# A nanobody against the UPF0235 protein LCM4573_19250

The surface this nanobody covers on LCM4573_19250, a UPF0235 protein from Pseudomonadota, spans the N-terminal segment, a nearby strand and the C-terminal helix. All structures and binding effects here come from evaluating computer models, not from measurement.

Target: MSRPYSRQSDHVRLSIRLTPNARRDGFDEIEIGADGEAYLKARVTEVPEGGKANKALIVLLAGKLKRPKSSISILSGETARKKILRIDGDPEEIMERLEAALRG

Starting nanobody: QVKLEESGGGLVQAGGSLRLSCAASGRTFSIAIMGWFRQTPGKERELVAAILWRIDKTHYADSVKGRFTISRDNAKSTVYLQMNSLKPEDTAVYYCAAADYDPNKSYWGPGTQVTVSS

Here is the predicted structure of the unmutated complex.
């Protein structure tokens, strides 16, 4: 079983399932697969080619978390829908903002 | 370190009910997600239900929606699985599982047998 986000000493790692070419940018609910893998679903209007959807995802996250775009990077899955992102900063503060967004 | 112990398994007739419990002990305040998997011989474990601890959101496999309910007791660090309208195909070993916010840390219970007779 995996978690949708994990605490590190100076960052948070966030598991994302990205849908490009969507009607609107935004976050959906957390998805948990039959194998127990958990991902936060995200939608961006941008196309996947040339890293455009990835850049839009970082902009979306930066806005939601009220953090600089430069604090957010992709650790794995640059060319895949399932990605692991790194968000630099105080892990407790970042997790609280994520959780507030997920509650509604 | 988190330790998980299941209870409540057993034999029940089709249409009956069982309630599984999973008590977590140790460093439980960092748990991110807890849930139940089940496994029949020769198949991979499959998720049955999960609860996202800090946001109190639940998730169910399609095969159990409407019949099973996951719930929790924060004071006891315990998760429950209420299983209603049981069918013979629900027969399996049921495993409690948890993951904390640390990377690479997942925990599993020893499992409890649920047998649904026709």
């Amino acid at each position: 079983m995996s978690r949708p986000y994990s605490r590190q000493s100076d960052h948070v790692r966030l598991s994302i399932r990205l849908t490009p070419n969507a009607r609107r940018d935004g976050f959906d609910e957390i998805e948990i697969g039959a194998d127990g893998e958990a991902y936060l679903k995200a939608r961006v209007t941008e196309v996947p080619e040339g890293g455009k959807a990835n850049k839009a995802l970082i902009v979306l996250l930066a806005g939601k978390l009220k953090r600089p775009k430069s604090s957010i990077s992709i650790l794995s899955g640059e060319t895949a829908r399932k990605k692991i992102l790194r968000i630099d900063g105080d892990p407790e503060e970042i997790m609280e903002r994520l959780e507030a967004a997920l509650r509604g | 370190q988190v330790k998980l112990e299941e209870s409540g398994g057993g034999l029940v007739q089709a249409g009956g009910s069982l309630r599984l419990s999973c008590a977590a002990s140790g460093r439980t305040f960092s748990i991110a997600i807890m849930g139940w998997f089940r496994q029949t011989p020769g198949k991979e474990r499959e998720l049955v239900a999960a609860i996202l601890w800090r946001i109190d959101k639940t998730h169910y496999a399609d095969s159990v929606k409407g019949r099973f309910t996951i719930s929790r007791d924060n004071a006891k660090s315990t998760v429950y699985l209420q299983m209603n309208s049981l069918k013979p195909e629900d027969t399996a070993v049921y495993y409690c599982a948890a993951a904390d916010y640390d990377p690479n840390k997942s925990y599993w219970g020893p499992g409890t047998q649920v047998t649904v007779s026709s």

Numbering runs sequentially along each chain, without an antibody scheme. Every mutation is in the binder, and each mutant is compared with the parent, the best design so far.

## The loops between the N-terminus and the helix

Once I33L, R54S and K57G are introduced, the predicted interaction weakens sharply. In the parent, CDR1's I33 rests on target M1, CDR2's R54 forms a salt bridge with target E99, and K57 grazes the helix. The mutant has no reliable pose. Serine cannot replace the salt bridge, which may contribute.

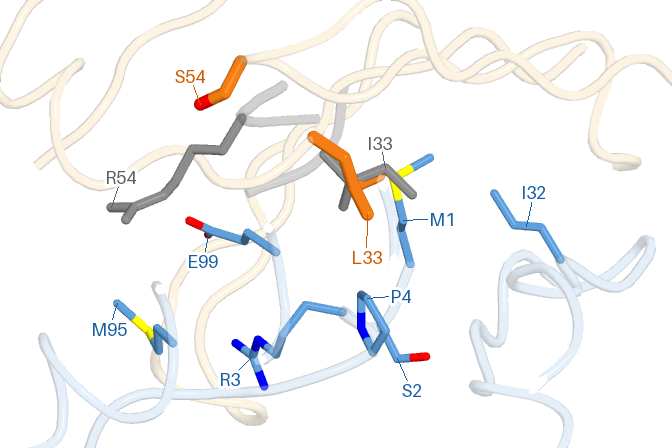
R54S and I33L overlaid on the parent's pose near target M1 and E99, with old side chains gray, new ones orange and target residues blue. In every panel, a dashed line is a polar contact in that particular model; the text goes by what most predictions agree on, which may be fewer bonds.

Carrying S30T, G35R and Y101W, the binder is predicted to bind far worse than the parent. Binder S30 has no steady contact and G35 only brushes target M1, but CDR3's Y101 packs against target Y5 and M95 and hydrogen-bonds to R7 and E99. No dependable pose emerges; tryptophan's bulk and missing hydroxyl are possible causes.

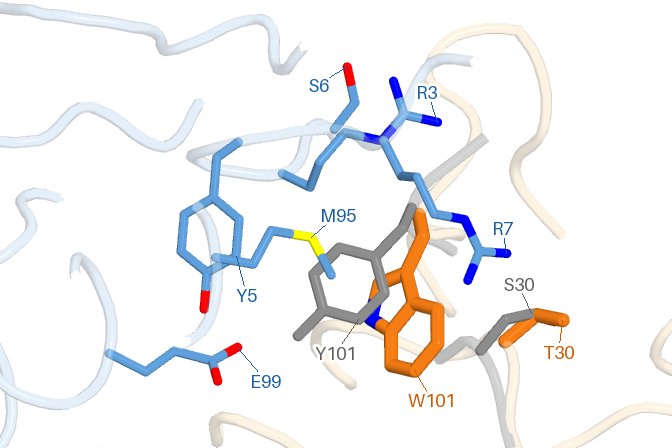
Y101W and S30T overlaid on the parent's pose, with target Y5, R7, M95 and E99.

Grafting I33R and G35F onto the parent greatly loosens its modelled grip. Both CDR1 positions lie by target M1, and the mutant finds no convincing placement. A charge and a large ring may fit poorly around that nonpolar side chain.

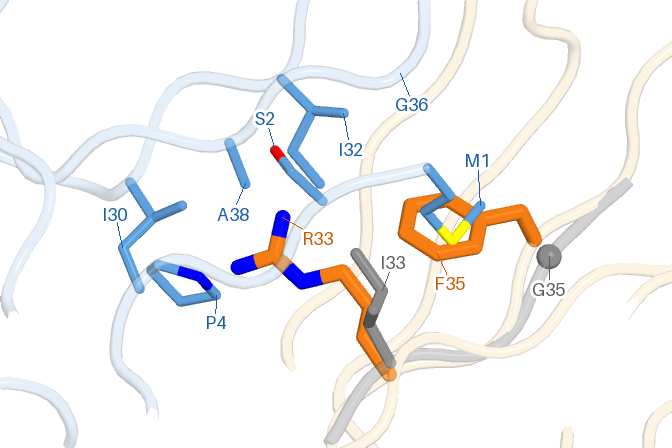
I33R and G35F overlaid on the parent's pose, near target M1, P4 and I32.

With K57I and D102E, the computed interaction becomes much weaker. Binder K57 scarcely reaches target L102 and R103, while binder D102 bonds to target R3 through its backbone, as glutamate also could. These contacts do not explain why the pose becomes uncertain.

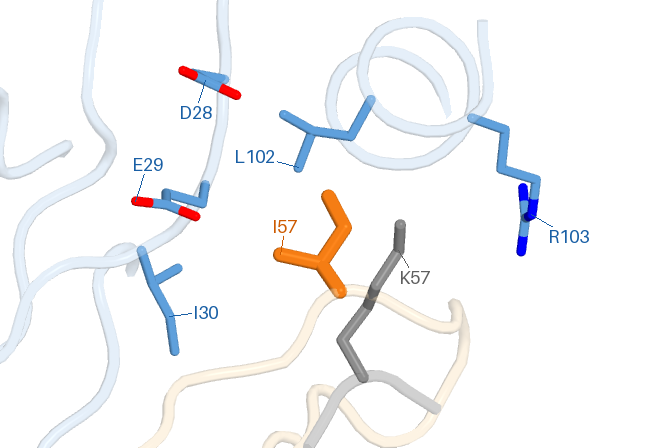
K57I beside target I30, L102 and R103.

## The N-terminal segment and its neighboring strand

The mutant carrying A32L and P103H is predicted to bind better than the parent. In CDR1, alanine barely reaches target R3, whereas leucine packs against R3, P4 and Y5, plausibly filling spare room. In CDR3, H103 adds a backbone hydrogen bond to target R3, which proline cannot donate. Binder D102 also gains a salt bridge with target R7, though Y101 loses its packing on target Y5. Both mutations enter the new parent.

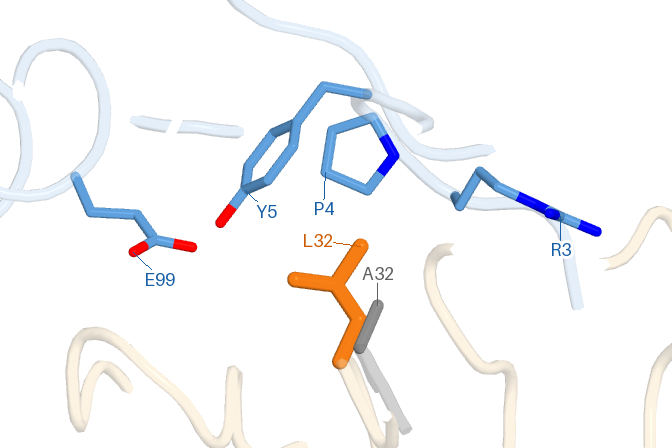
A32L beside target R3, P4 and Y5.

Adding L52W, H59V and Y101T loosens the predicted grip considerably. In this parent, CDR2's L52 packs on target I30, and H59 bonds to that residue's backbone while touching target I32. Binder Y101 lies against target R7 and M95. The mutant has no trustworthy pose, perhaps because valine lacks histidine's polar atoms and threonine lacks tyrosine's reach.

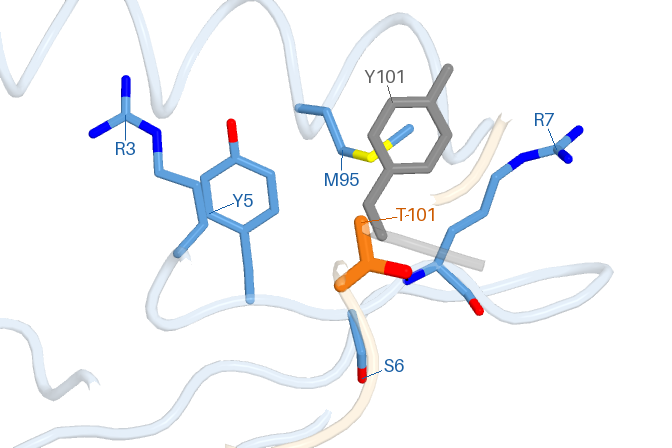
Y101T among target Y5, R7 and M95.

Once L32F and I33E are introduced, the modelled interaction weakens drastically. The parent's L32 and I33 together cover target M1, R3, P4 and Y5, and no firm pose remains without them. Placing a carboxylate against methionine and proline is a likely cost.

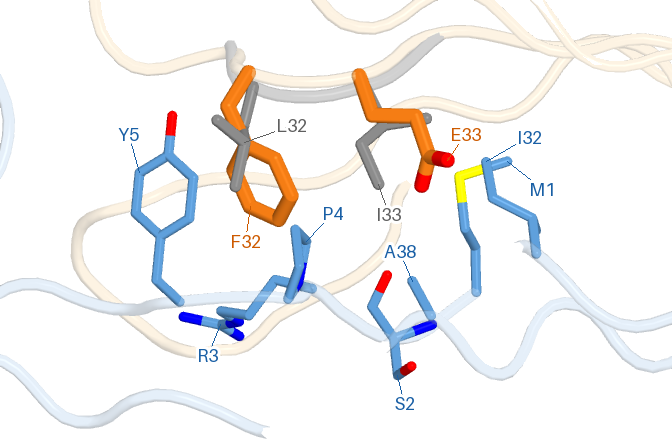
I33E and L32F overlaid on the parent's pose, with target M1, R3, P4 and Y5.

## The helix and the surface beside it

Carrying R54H, H59N and S106V, the binder is expected to bind far worse. Binder R54 pairs with target E99, H59 bonds to the backbone of target I30, and CDR3's S106 bonds to that of target M1. The mutant's placement is unresolved. Histidine is shorter than arginine and mostly neutral, and valine has no hydroxyl, so several polar links may suffer together.

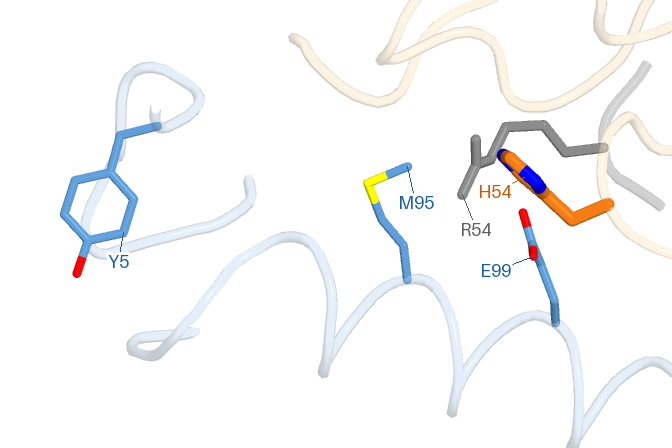
R54H near target Y5, M95 and E99.

Grafting L52S and I55A onto the parent greatly loosens its computed grip. Binder L52 covers target I30, while I55 lies against E99, L102 and R103 on the target helix. No credible pose results, probably because the small replacements remove hydrophobic packing.

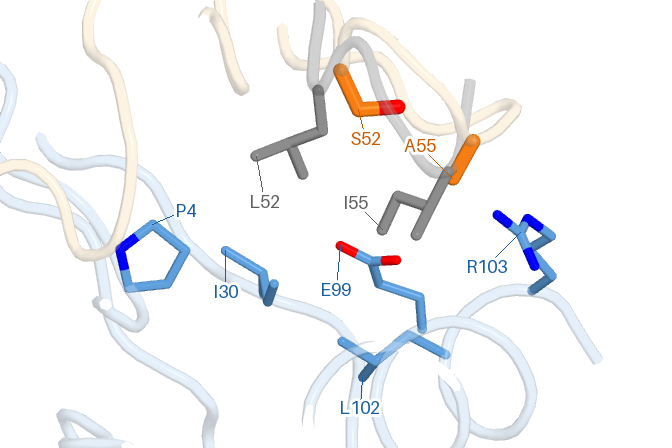
I55A and L52S overlaid on the parent's pose, with target I30, E99, L102 and R103.

With L32F and A97I, the predicted interaction is much weaker. This time the binder docks differently. Its position 32 leaves target R3, P4 and Y5 for I30, M95, E99 and L102, and position 97, at the base of CDR3, moves from near target M1 onto G36. New contacts need not be gains when they replace the existing arrangement.

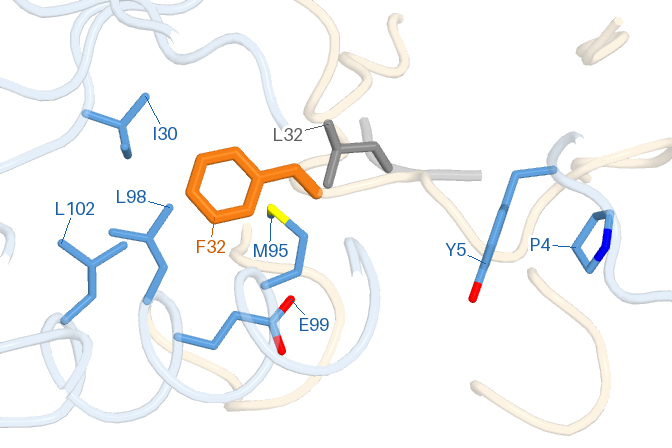
L32F with target I30, M95, E99 and L102.

The mutant carrying G35S and R54L is predicted to bind far worse than the parent, and it settles into no clear pose. Binder G35 only skims target M1, while R54 engages target E99 and R103. Leucine, like serine and histidine before it, cannot reproduce arginine's long, charged reach, although each was tested alongside other mutations.

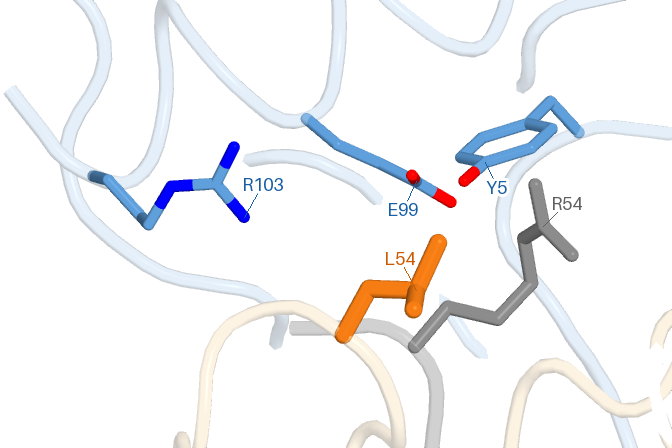
R54L near target Y5, E99 and R103.

Adding L32I, L52K and Y101F substantially loosens the modelled grip. The parent's residues here pack on target R3 to Y5, on I30, and on R7 and M95, respectively. The mutant cannot be placed reliably. Two of the swaps are conservative, but lysine puts a charge beside the target's nonpolar I30, a plausible penalty.

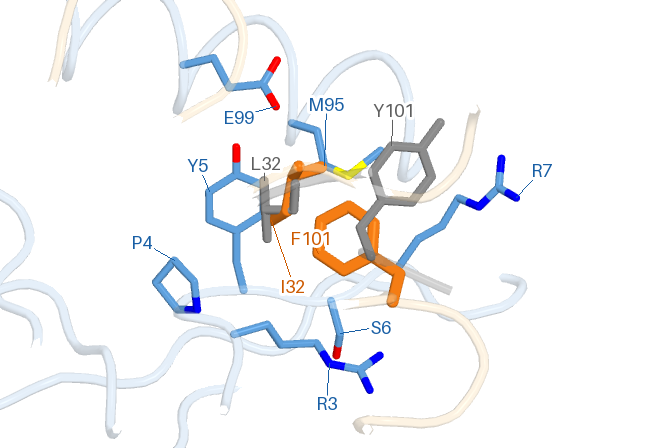
Y101F and L32I overlaid on the parent's pose, with target R3, Y5, R7 and M95.

Once I55G and Y101H are introduced, the computed interaction weakens severely, leaving no well-defined pose. Both binder positions touch the target helix, I55 at E99, L102 and R103, and Y101 at M95. Glycine has no side chain and histidine has a smaller, more polar ring, so lost packing may be responsible.

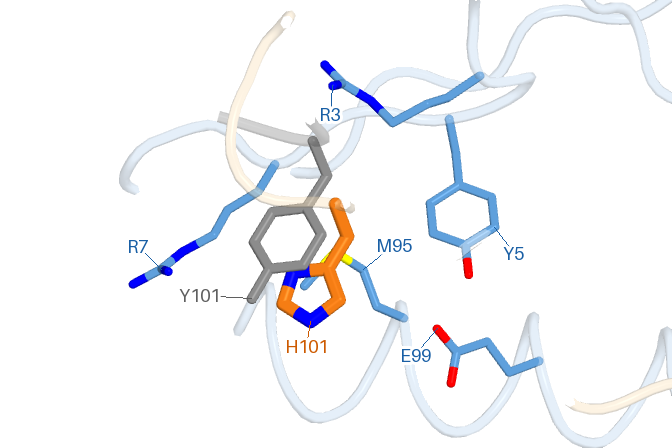
Y101H among target Y5, R7, M95 and E99.

## CDR3 and the N-terminal arginines

Carrying L52F, H103P and S106D, the binder is predicted to bind better than the parent. Binder F52 keeps leucine's contact with target I30 and also reaches P4. D106 trades serine's bond to target M1 for a salt bridge with R3, and the restored P103 gives up its bond to target R3 to pack on S6.

Binder Y101 regains target Y5 and E99, and K57 bonds to the backbone of target I30, while I33 and the framework lose some packing. Wider hydrophobic coverage and charge pairing may both help, but their shares are unknown. All three mutations are carried forward.

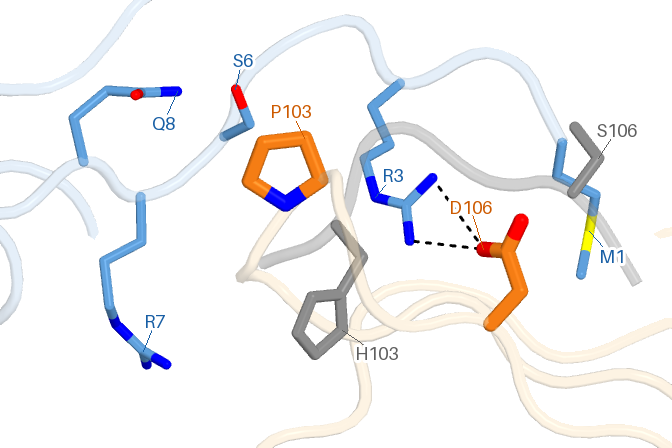
H103P and S106D with target M1, R3, S6 and R7.

Grafting D100T and P103K onto this parent loosens its predicted grip. Binder T100 retains the backbone bond to target R3, but K103 loses proline's packing on target S6 and only grazes that segment. Although binder D102 gains a salt bridge with target R7, removing an acid and adding a base probably suits this arginine-bearing surface poorly.

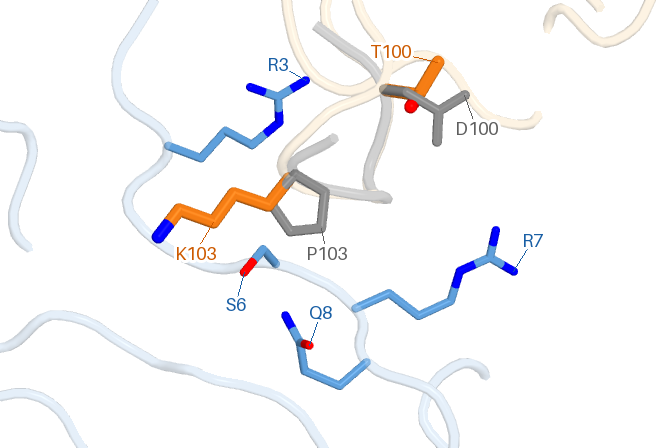
P103K and D100T beside target R3, S6, R7 and Q8.

## CDR1 and the flank of CDR2

With L32K and H59K, the modelled interaction weakens greatly, and the pose is left in doubt. The parent's L32 packs on target R3 and Y5, and its H59 on target I32. The new lysines would bring positive charge beside an arginine and a nonpolar side chain, which may disfavor both sites.

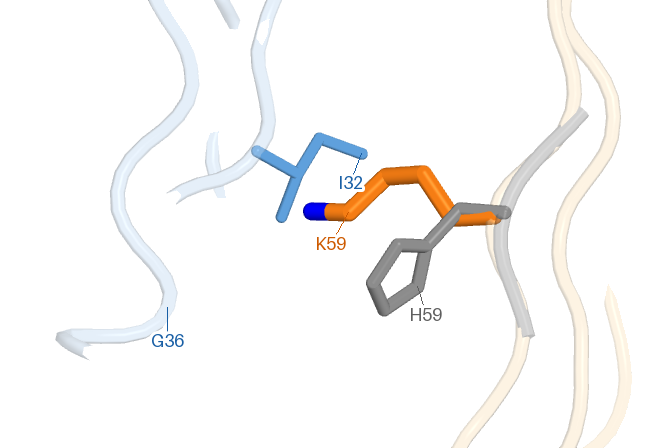
H59K overlaid on the parent's pose, near target I32 and G36.

The mutant carrying L32F, G35Y and K57P is expected to bind far worse than the parent. Binder F32 packs on target R3, P4 and Y5. Y35 and D106 now touch target M1, while binder I33 loses it, and P57 drops lysine's contacts with target I30. The contacts alone do not explain so large a decline, though tyrosine might crowd M1 and proline might strain CDR2.

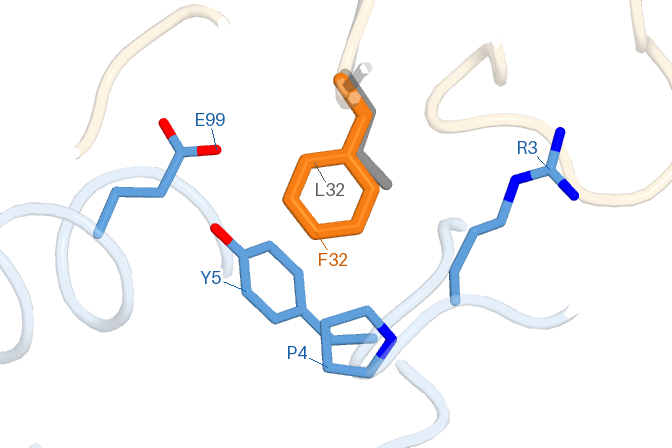
L32F beside target R3, P4 and Y5.

Adding I33M and K57S improves the predicted grip. Binder M33 packs on target M1, as isoleucine did, and D106 gains a hydrogen bond to the backbone of target M1. S57 gives up lysine's hydrogen bond and hardly touches target I30, so that bond appears dispensable. Flexible methionine may fit more comfortably, but neither mutation is tested alone. Both are kept.

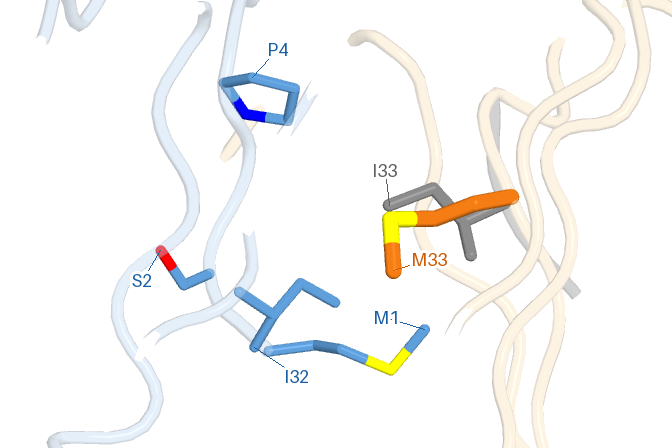
I33M with target M1, P4 and I32.

## The whole interface

That mutant is the best design overall. It differs from the start by A32L, I33M, L52F, K57S and S106D, has a confidently modelled interface, and is predicted to bind far better than the starting nanobody.

Final nanobody: QVKLEESGGGLVQAGGSLRLSCAASGRTFSILMMGWFRQTPGKERELVAAIFWRIDSTHYADSVKGRFTISRDNAKSTVYLQMNSLKPEDTAVYYCAAADYDPNKDYWGPGTQVTVSS

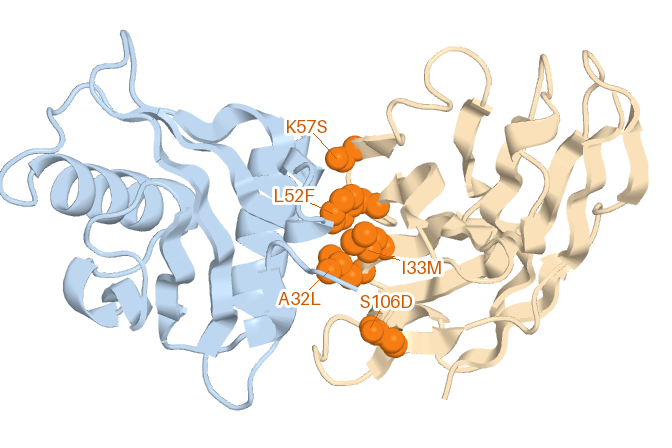
The final complex, with the target pale blue, the binder pale orange and the side chains that differ from the start as orange spheres.

Because mutations always came in groups, the preferences at single positions are inferences. Along the target's N-terminal segment, the predictions favor nonpolar packing: leucine at binder position 32 against target R3 and Y5, methionine at 33 and the framework's F37 against target M1, and phenylalanine at 52 across target P4 and I30. They also favor an acidic CDR3, with D100 pairing with target R7 and D106 with target R3, which the loop's backbone also holds.

At the helix, the predictions favor keeping the binder's R54 near target E99, I55 against target L102 and R103, and Y101, whose ring and hydroxyl link target Y5 and R7 to M95 and E99. Binder H59 covers the target strand from I30 to I32, and a small serine suffices at 57.

The predictions argue against charges at binder positions 32, 33 and 52, phenylalanine at 32, replacing G35, shrinking 52 or 55, substituting R54, H59 or Y101, and making CDR3 more positive beside the target's arginines.